Engineer: An arginine on one helix of the target, a Eubacteriales protein involved in cell division, hydrogen-bonds to the backbone of our nanobody's CDR3 loop.

The target is: MIKQNLFQEADTYRDRLKTARAIPADERASLDRYFRIGLSYSSNALEGNALTLEETKLLLVKGTVSGEKPLKAYLEVVGHANAYDYMLSCARDPQAAPTEDMIKKLHFLFYQKIDLDSAGVYRDMPVYIPGTEYIPPLSEDVPHLMSHFIDQIQSSAATLHPIERAAMALKRLLDIHPFTDGNGRTGRLLMNYLLIRDGYSAVSISPDRKEAYVKALIEAQTRKNPDPFIELIAQCVLDTEKDYCRLLKLED

The starting nanobody is: QVQLQESGGGLVQAGGSLRLSCTYSGQGFDERIMGWFRQAPGKERETVATISGRGDLTQYADAVKGRFTISRDNAKDTVYLEMNSLKPEDTAVYYCASLNTGWFEPLTYNWGQGTQVTVSS

A model of the two together, with the target as the first chain:
Amino acid sequence: MIKQNLFQEADTYRDRLKTARAIPADERASLDRYFRIGLSYSSNALEGNALTLEETKLLLVKGTVSGEKPLKAYLEVVGHANAYDYMLSCARDPQAAPTEDMIKKLHFLFYQKIDLDSAGVYRDMPVYIPGTEYIPPLSEDVPHLMSHFIDQIQSSAATLHPIERAAMALKRLLDIHPFTDGNGRTGRLLMNYLLIRDGYSAVSISPDRKEAYVKALIEAQTRKNPDPFIELIAQCVLDTEKDYCRLLKLED
Amino acid sequence: QVQLQESGGGLVQAGGSLRLSCTYSGQGFDERIMGWFRQAPGKERETVATISGRGDLTQYADAVKGRFTISRDNAKDTVYLEMNSLKPEDTAVYYCASLNTGWFEPLTYNWGQGTQVTVSS
């Protein structure tokens, strides 16, 4: 019930944005830069990156390193922006489809400057996720699970609302935990690929929602209760669509 | 409710062969990733072999490649492990496992009780 109401409201905003006319090319480019910067900030902040939105913007726009954070924090921002560009190009390519190679390339572009040997390569060791009782599958199962996961993404298109499908794709990637690190950023990029293909805006999960996001994910992973997670993603879609509408009015 | 029952373990001389069986009780066997795992005393449980629901994808630990074969019979809800050229280091309790890959299900294993395989030199 709550889930279905959120889907309906998000679809109303999606359809309104689809029928908006004559967005000037410079305004569209400005919006694209806004989301590129915003998602690099928010997705990295969900994983504990301490760079601020302004520090992120300075880095991506001007190449200016500001603040006194570890090098890894800046590499995550740049890597996310590069992976985002690839995700967006795939989402706008009618011939593209979700594949294992796409997921590996998202991770590679995100992680290559952080640790080249791990970038785009499935883990071969167990992983531990702090703060949860959920235990990811054995590394030997990851290739089978990722192949099956791609089939599940495709088959769910006939039966699930697009937001539900994208949220479940994010959750299942995090369940499998195929990489040693960077699963959260990679999974959110995959979710955004699916959403953009279905006509939604790119979704930002605000760092202010981190506690609720982590709690809902654990609930879905341990108790067969994915609705709180799906509803949180749907609310984030709606919030982002409202931001998109606001920015369009501000640029008029 | 998923239940897994292993059979076929026992004592065998080095170079010998055994066939393990695991009977699955529950729904959806043909959609489950099945596997054989083993645990020697004082060691962590390790993967031996896994097989996809359709049976078209198999994977093996390096230590058993070329000697062990995993297979499944979806008509009998049974998974098998053919173990050939057995070595003393293959001595362990062997567990059958089922991984539930349902889209809305938690991604978790169901385990059998285990069957002892002992390879004497």

Analyst: That is Arg172. Numbering is sequential along each chain, so residues up to 121 here are the binder's and higher ones are the target's. All structures and binding effects are computed, not measured.

Engineer: Ile33 in CDR1 rests against the target's His144 and Leu145, while Glu105 in CDR3 salt-bridges Lys224. In which direction do I33L and E105Y push binding?

Analyst: Nowhere much; predicted binding stays put, as does the baseline. Leu33 keeps the same partners and Tyr105 hydrogen-bonds to Lys224, perhaps compensating for the salt bridge.

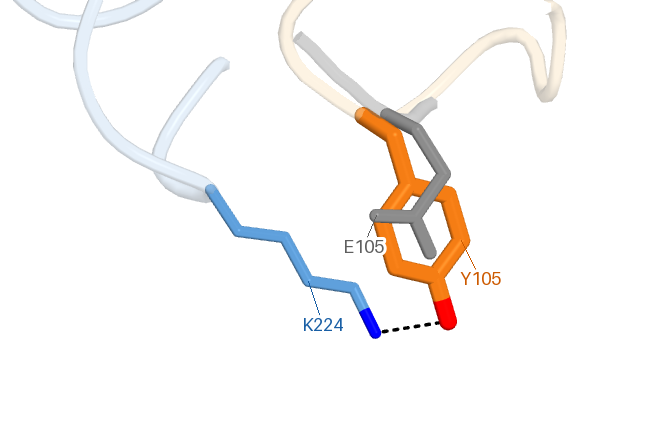
E105Y beside Lys224, with the old side chain gray, the new one orange and the target blue. These views use one predicted model apiece and draw its polar contacts as dashes; the text counts only contacts that most of the models share.

Engineer: Ser52 in CDR2 grazes His144. In CDR3, Leu99 touches Leu145, and Phe104 meets Leu160 and Met168. Do S52R, L99G and F104V do anything to binding?

Analyst: Yes, they are predicted to weaken it greatly. No reliable pose emerges, so contacts cannot explain it, though shrinking two hydrophobic side chains plausibly costs packing.

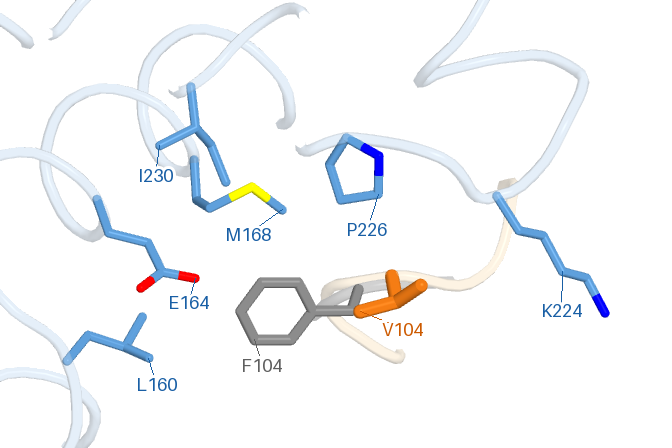
F104V with target residues including Leu160 and Met168.

Engineer: Trp103 in CDR3 lies among Phe149, Gln152, Met168, Ala169 and Arg172, and Glu105 pairs with Lys224. Is W103L with E105D a neutral change?

Analyst: Yes, about neutral in the prediction, so the baseline stands. Leu103 loses Phe149 and Ala169, but the backbone bonds to Arg172 and the salt bridge survive, which may suffice.

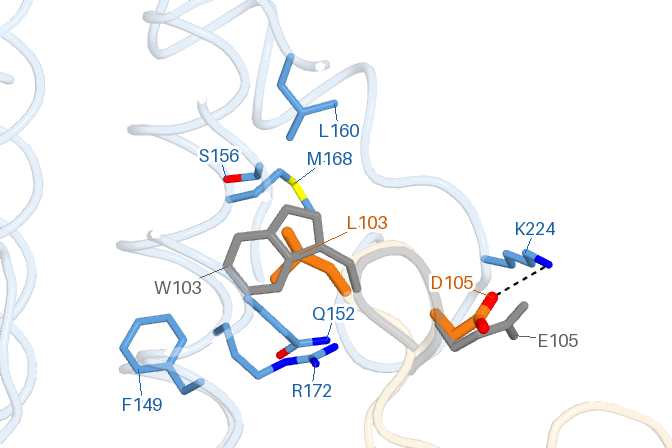
W103L and E105D with target residues including Phe149, Arg172 and Lys224.

Engineer: Leu107 in CDR3 nestles among Pro137, Leu145, Arg172, Asp175 and Ile176. With Leu99 on Leu145 and Glu105 on Lys224, which way do L99M, E105M and L107F push binding?

Analyst: Downward, as modelled. Phe107 keeps those neighbors and Met99 adds Asp141, but the salt bridge goes, along with framework contacts to Leu138 and Glu140. The added bulk may shift the binder.

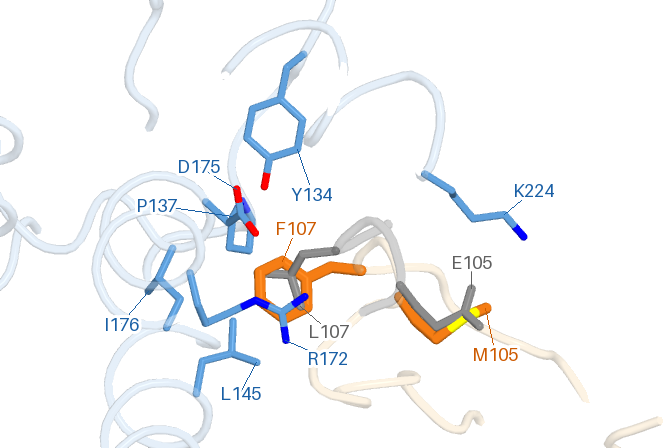
L107F and E105M with target residues including Leu145, Ile176 and Lys224.

Engineer: Asp30 in CDR1 has no steady partner, and Leu57 in CDR2 touches His144. Tyr109 in CDR3 lies against Pro137 and Leu138, hydrogen-bonding to the latter's backbone and to Asp141. Do D30S, L57D and Y109R affect binding at all?

Analyst: Yes, they strengthen predicted binding, and this candidate becomes the baseline. Arg109 salt-bridges Asp141, Asp57 hydrogen-bonds to His144, and Ser30 remains unengaged. Better polar pairing is the likely reason, though no mutation is isolated.

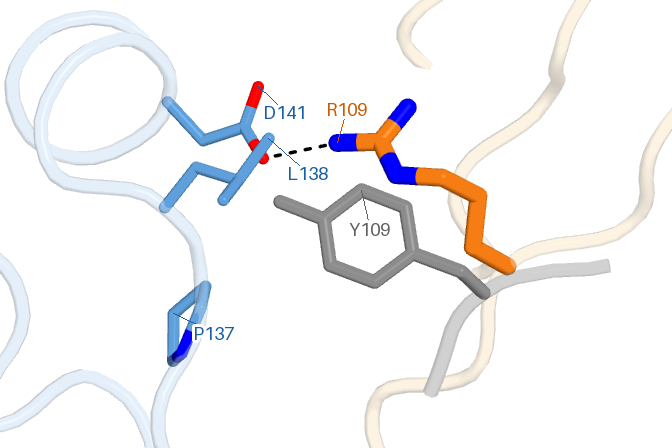
Y109R with the target's Pro137, Leu138 and Asp141.

Engineer: Thr58 in CDR2 just brushes His144, and Gly102 in CDR3 bonds to Arg172 through its backbone. Is T58M with G102R neutral?

Analyst: No, it is predicted to be beneficial, and both mutations join the baseline. Met58 has no lasting contact and Arg102 simply keeps the backbone bond, so the contacts leave this gain unexplained.

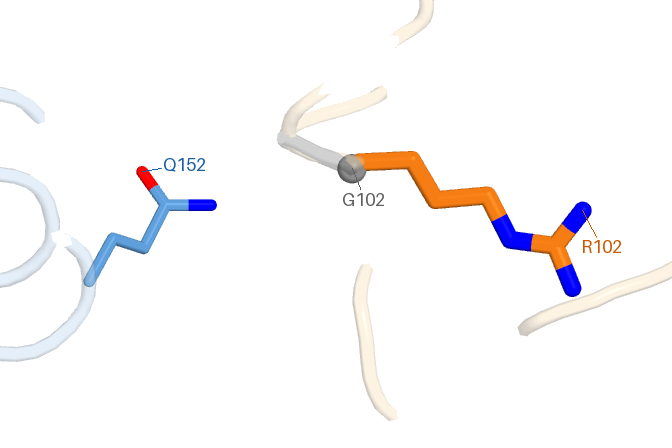
G102R with the target's Gln152.

Engineer: Asp57 now bonds to His144, and Leu107 still sits between Pro137 and Ile176. In which direction do D57R and L107P move binding?

Analyst: Sharply downward, by prediction. Arg57 trades His144 for Ser147, Pro107 loses Arg172 and Ile176, and Trp103's backbone lets go of Arg172. Proline's rigid ring may distort the loop, but the charge reversal could also contribute.

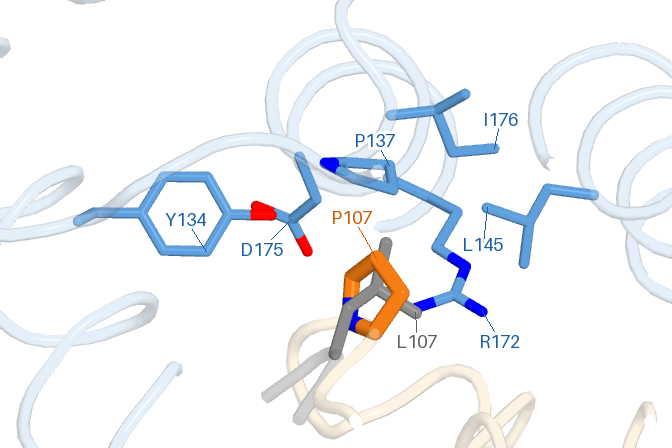
L107P with target residues including Pro137, Arg172 and Ile176.

Engineer: Thr101 in CDR3 hydrogen-bonds to His148, Asp57 to His144, and Arg102's backbone to Arg172. Do D57Y, T101V and R102S do anything?

Analyst: Yes, they weaken modelled binding. The backbone bonds persist, but Tyr57 and Val101 merely rest against their histidines. Losing those hydrogen bonds probably matters, as might undoing Arg102.

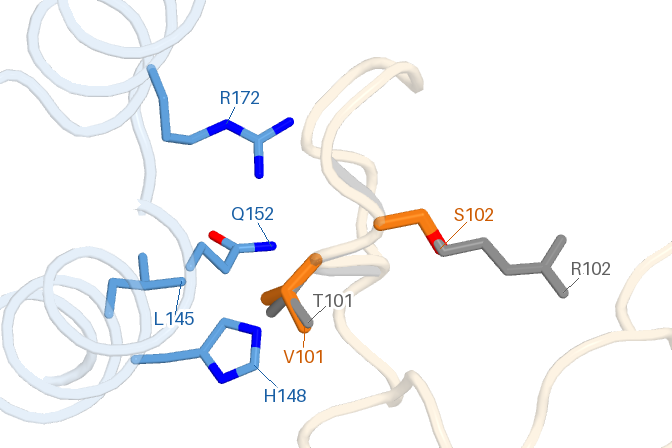
T101V and R102S with the target's Leu145, His148, Gln152 and Arg172.

Engineer: Met34 in CDR1 makes no steady contact, while Asp57 holds His144 and Arg109 holds Asp141. Are M34V, D57L and R109Y neutral together?

Analyst: No, they are predicted to be highly detrimental. Leu57 and Tyr109 recover their original contacts, but the Asp141 salt bridge disappears, as does one between the binder's Arg54 and Asp151. That supports a role for charge pairing, although Val34 could act indirectly.

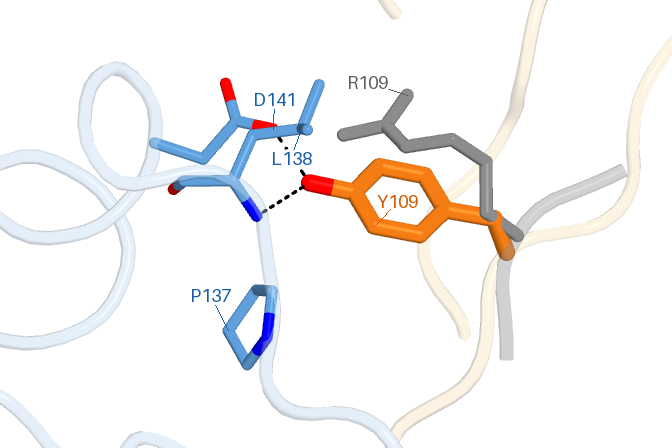
R109Y with the target's Pro137, Leu138 and Asp141.

Engineer: Ser52 hardly reaches His144, and Arg102 engages Arg172 through its backbone. Which way do S52I and R102W push binding?

Analyst: Downward in the prediction. Ile52 reaches His148 and Trp102 keeps the backbone bond, but Trp103 loses its own despite packing more widely, and the Arg54 salt bridge breaks. Extra packing apparently fails to repay those polar losses.

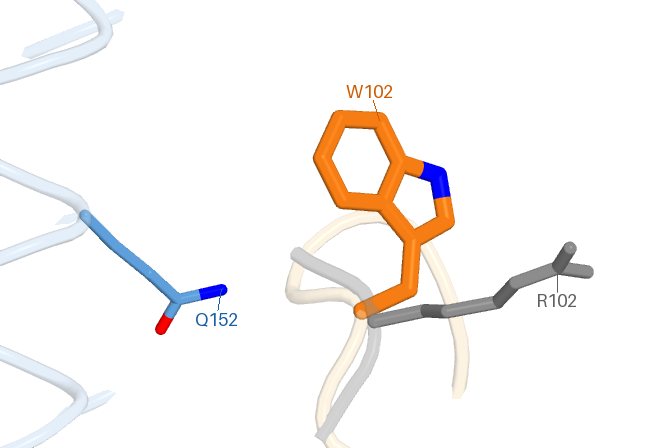
R102W with the target's Gln152.

Engineer: Ile51 in CDR2 skims His144, Phe104 touches Leu160, Glu164 and Met168, and Leu107 occupies its niche by Pro137. Do I51E, F104Y and L107I change binding at all?

Analyst: Not really; the computed effect is about neutral, and none is kept. Glu51 stays peripheral, Tyr104 gains Pro226 and a hydrogen bond to Glu164, and Ile107 loses Pro137. Gains and losses may cancel.

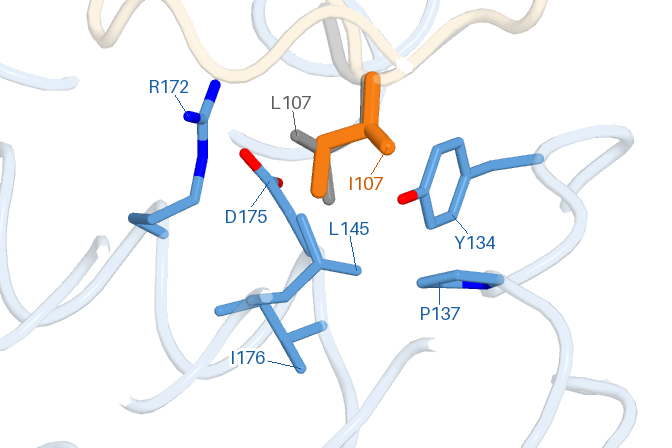
L107I with target residues including Pro137, Leu145 and Ile176.

Engineer: Thr50 in CDR2 hydrogen-bonds to His144, and Arg109 pairs with Asp141. Is T50V with R109T neutral?

Analyst: No, predicted binding suffers badly. Val50 touches His144 but has no hydroxyl to bond with, and Thr109 seems too short to reach the target. The Arg54 salt bridge goes too, so several polar losses may add up.

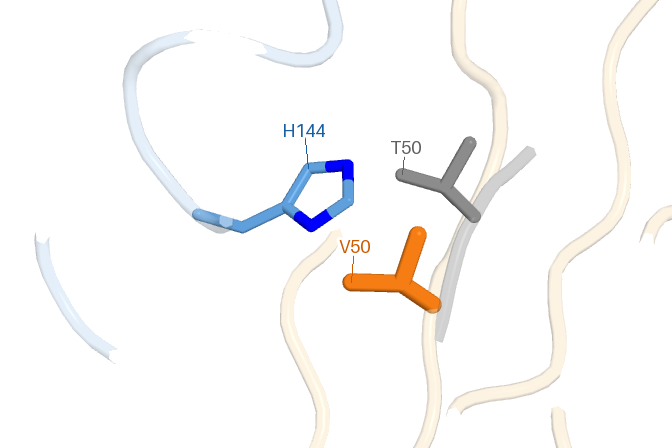
T50V with the target's His144.

Engineer: Ile33 contacts His144 and Leu145, Gln59 in CDR2 leans on His144, and Arg109 bridges to Asp141. Where do I33Q, Q59Y and R109H send binding?

Analyst: Far downward, as computed. Gln33 loses Leu145, Tyr59 moves to Glu140, His109 scarcely meets Asp141, and Thr50's hydrogen bond breaks. Histidine, shorter and mostly uncharged, is probably a poor substitute for arginine, though the blame cannot be separated.

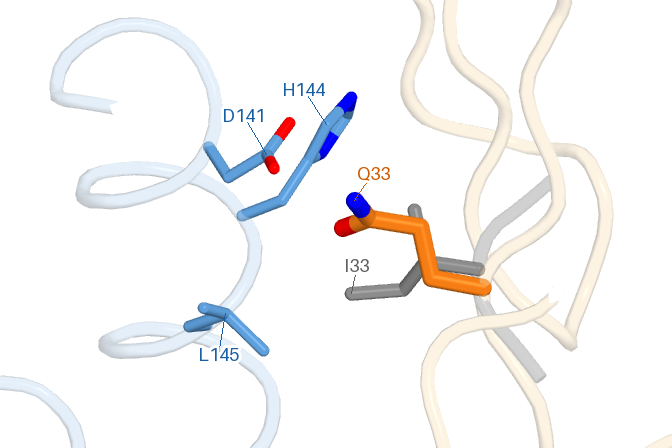
I33Q with the target's Asp141, His144 and Leu145.

Engineer: Asp57 bonds to His144, and Leu99 now spans Asp141 and Leu145. Do D57S and L99I have any effect?

Analyst: Yes, they are expected to weaken binding. Ser57 nearly loses His144, Ile99 keeps only Asp141, and Arg54 parts from Asp151. Serine's short reach and isoleucine's different branching may both loosen the fit.

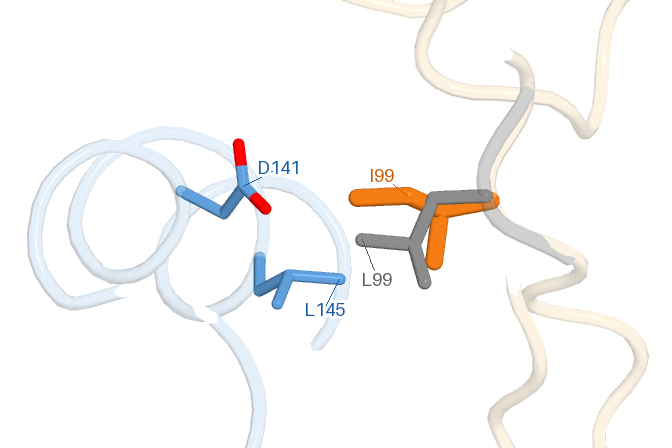
L99I with the target's Asp141 and Leu145.

Engineer: Gly53 in CDR2 has no stable contact, and Phe104 lies against Leu160, Glu164 and Met168. Is G53V with F104Y neutral?

Analyst: No, it benefits predicted binding and becomes the baseline. Val53 settles against His148, while Tyr104 adds Pro226 and hydrogen-bonds to Glu164. Its hydroxyl seems to suit this hydrophobic patch's acidic edge, but F104Y also appears in a neutral candidate, so neither mutation earns sole credit.

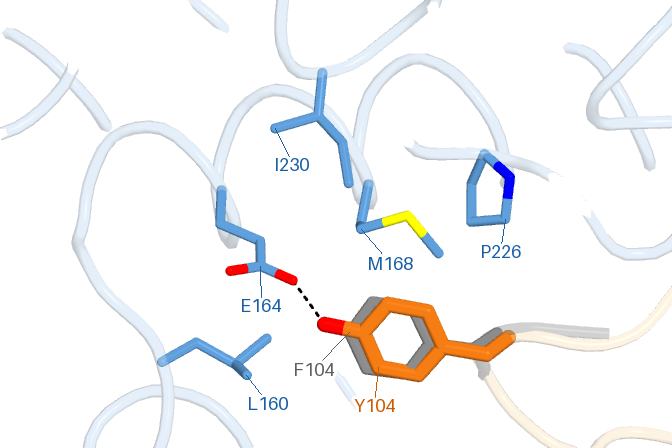
F104Y with target residues including Glu164, Met168 and Pro226.

Engineer: Ile33 still touches His144 and Leu145, and Pro106 in CDR3 rests on Gln221. In which direction do I33Y and P106W push binding?

Analyst: Steeply downward, by prediction. Tyr33 hydrogen-bonds to Asp141 and His144, and Trp106 spreads over Tyr134, Gln221, Thr222 and Lys224. Yet position 33 loses Leu145, Phe37 loses Leu138, and Glu105 loses Lys224, suggesting that the large rings displace useful contacts.

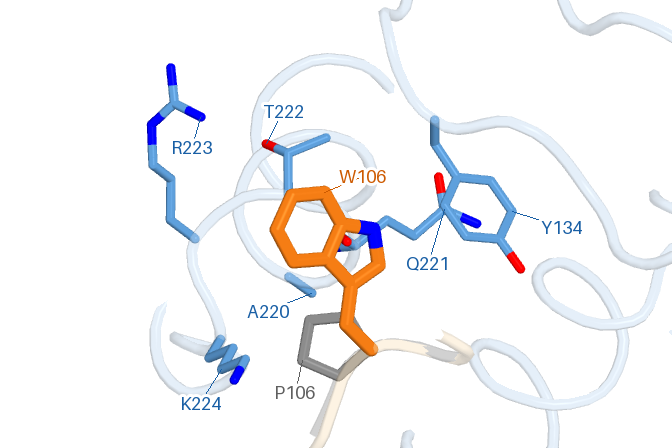
P106W with target residues including Tyr134, Gln221 and Lys224.

Engineer: Which candidate is best overall?

Analyst: The one carrying D30S, G53V, L57D, T58M, G102R, F104Y and Y109R. It has a confidently modelled interface and is predicted to bind far better than the start.

Its sequence is: QVQLQESGGGLVQAGGSLRLSCTYSGQGFSERIMGWFRQAPGKERETVATISVRGDDMQYADAVKGRFTISRDNAKDTVYLEMNSLKPEDTAVYYCASLNTRWYEPLTRNWGQGTQVTVSS

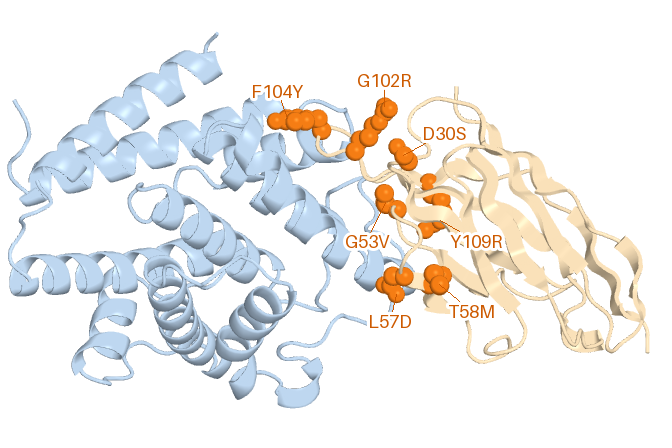
The final complex, with the target pale blue, the binder pale orange and side chains changed from the start as orange spheres.

Engineer: What does this target want from a binder?

Analyst: The predictions favor a CDR3 backbone hydrogen-bonded to Arg172, with hydrophobic support from Leu99, Trp103, Leu107 and an aromatic residue at 104. Along the target's helix from Asp141 to Asp151, they favor polar partners: Arg109 for Asp141, Thr50 and Asp57 by His144, Thr101 for His148 and Arg54 for Asp151, although Asp57 touches His144 without a hydrogen bond in the final model. Aliphatic side chains suit 33 and 53, while 103 and 105 tolerate some change.

Because the mutations come in groups, these preferences are inferences. The predictions disfavor candidates that replace Arg109 or Asp57, strip the hydroxyl from Thr50 or Thr101, shrink 99 and 104 together, put proline at 107, or crowd 33, 106 or 107 with large rings.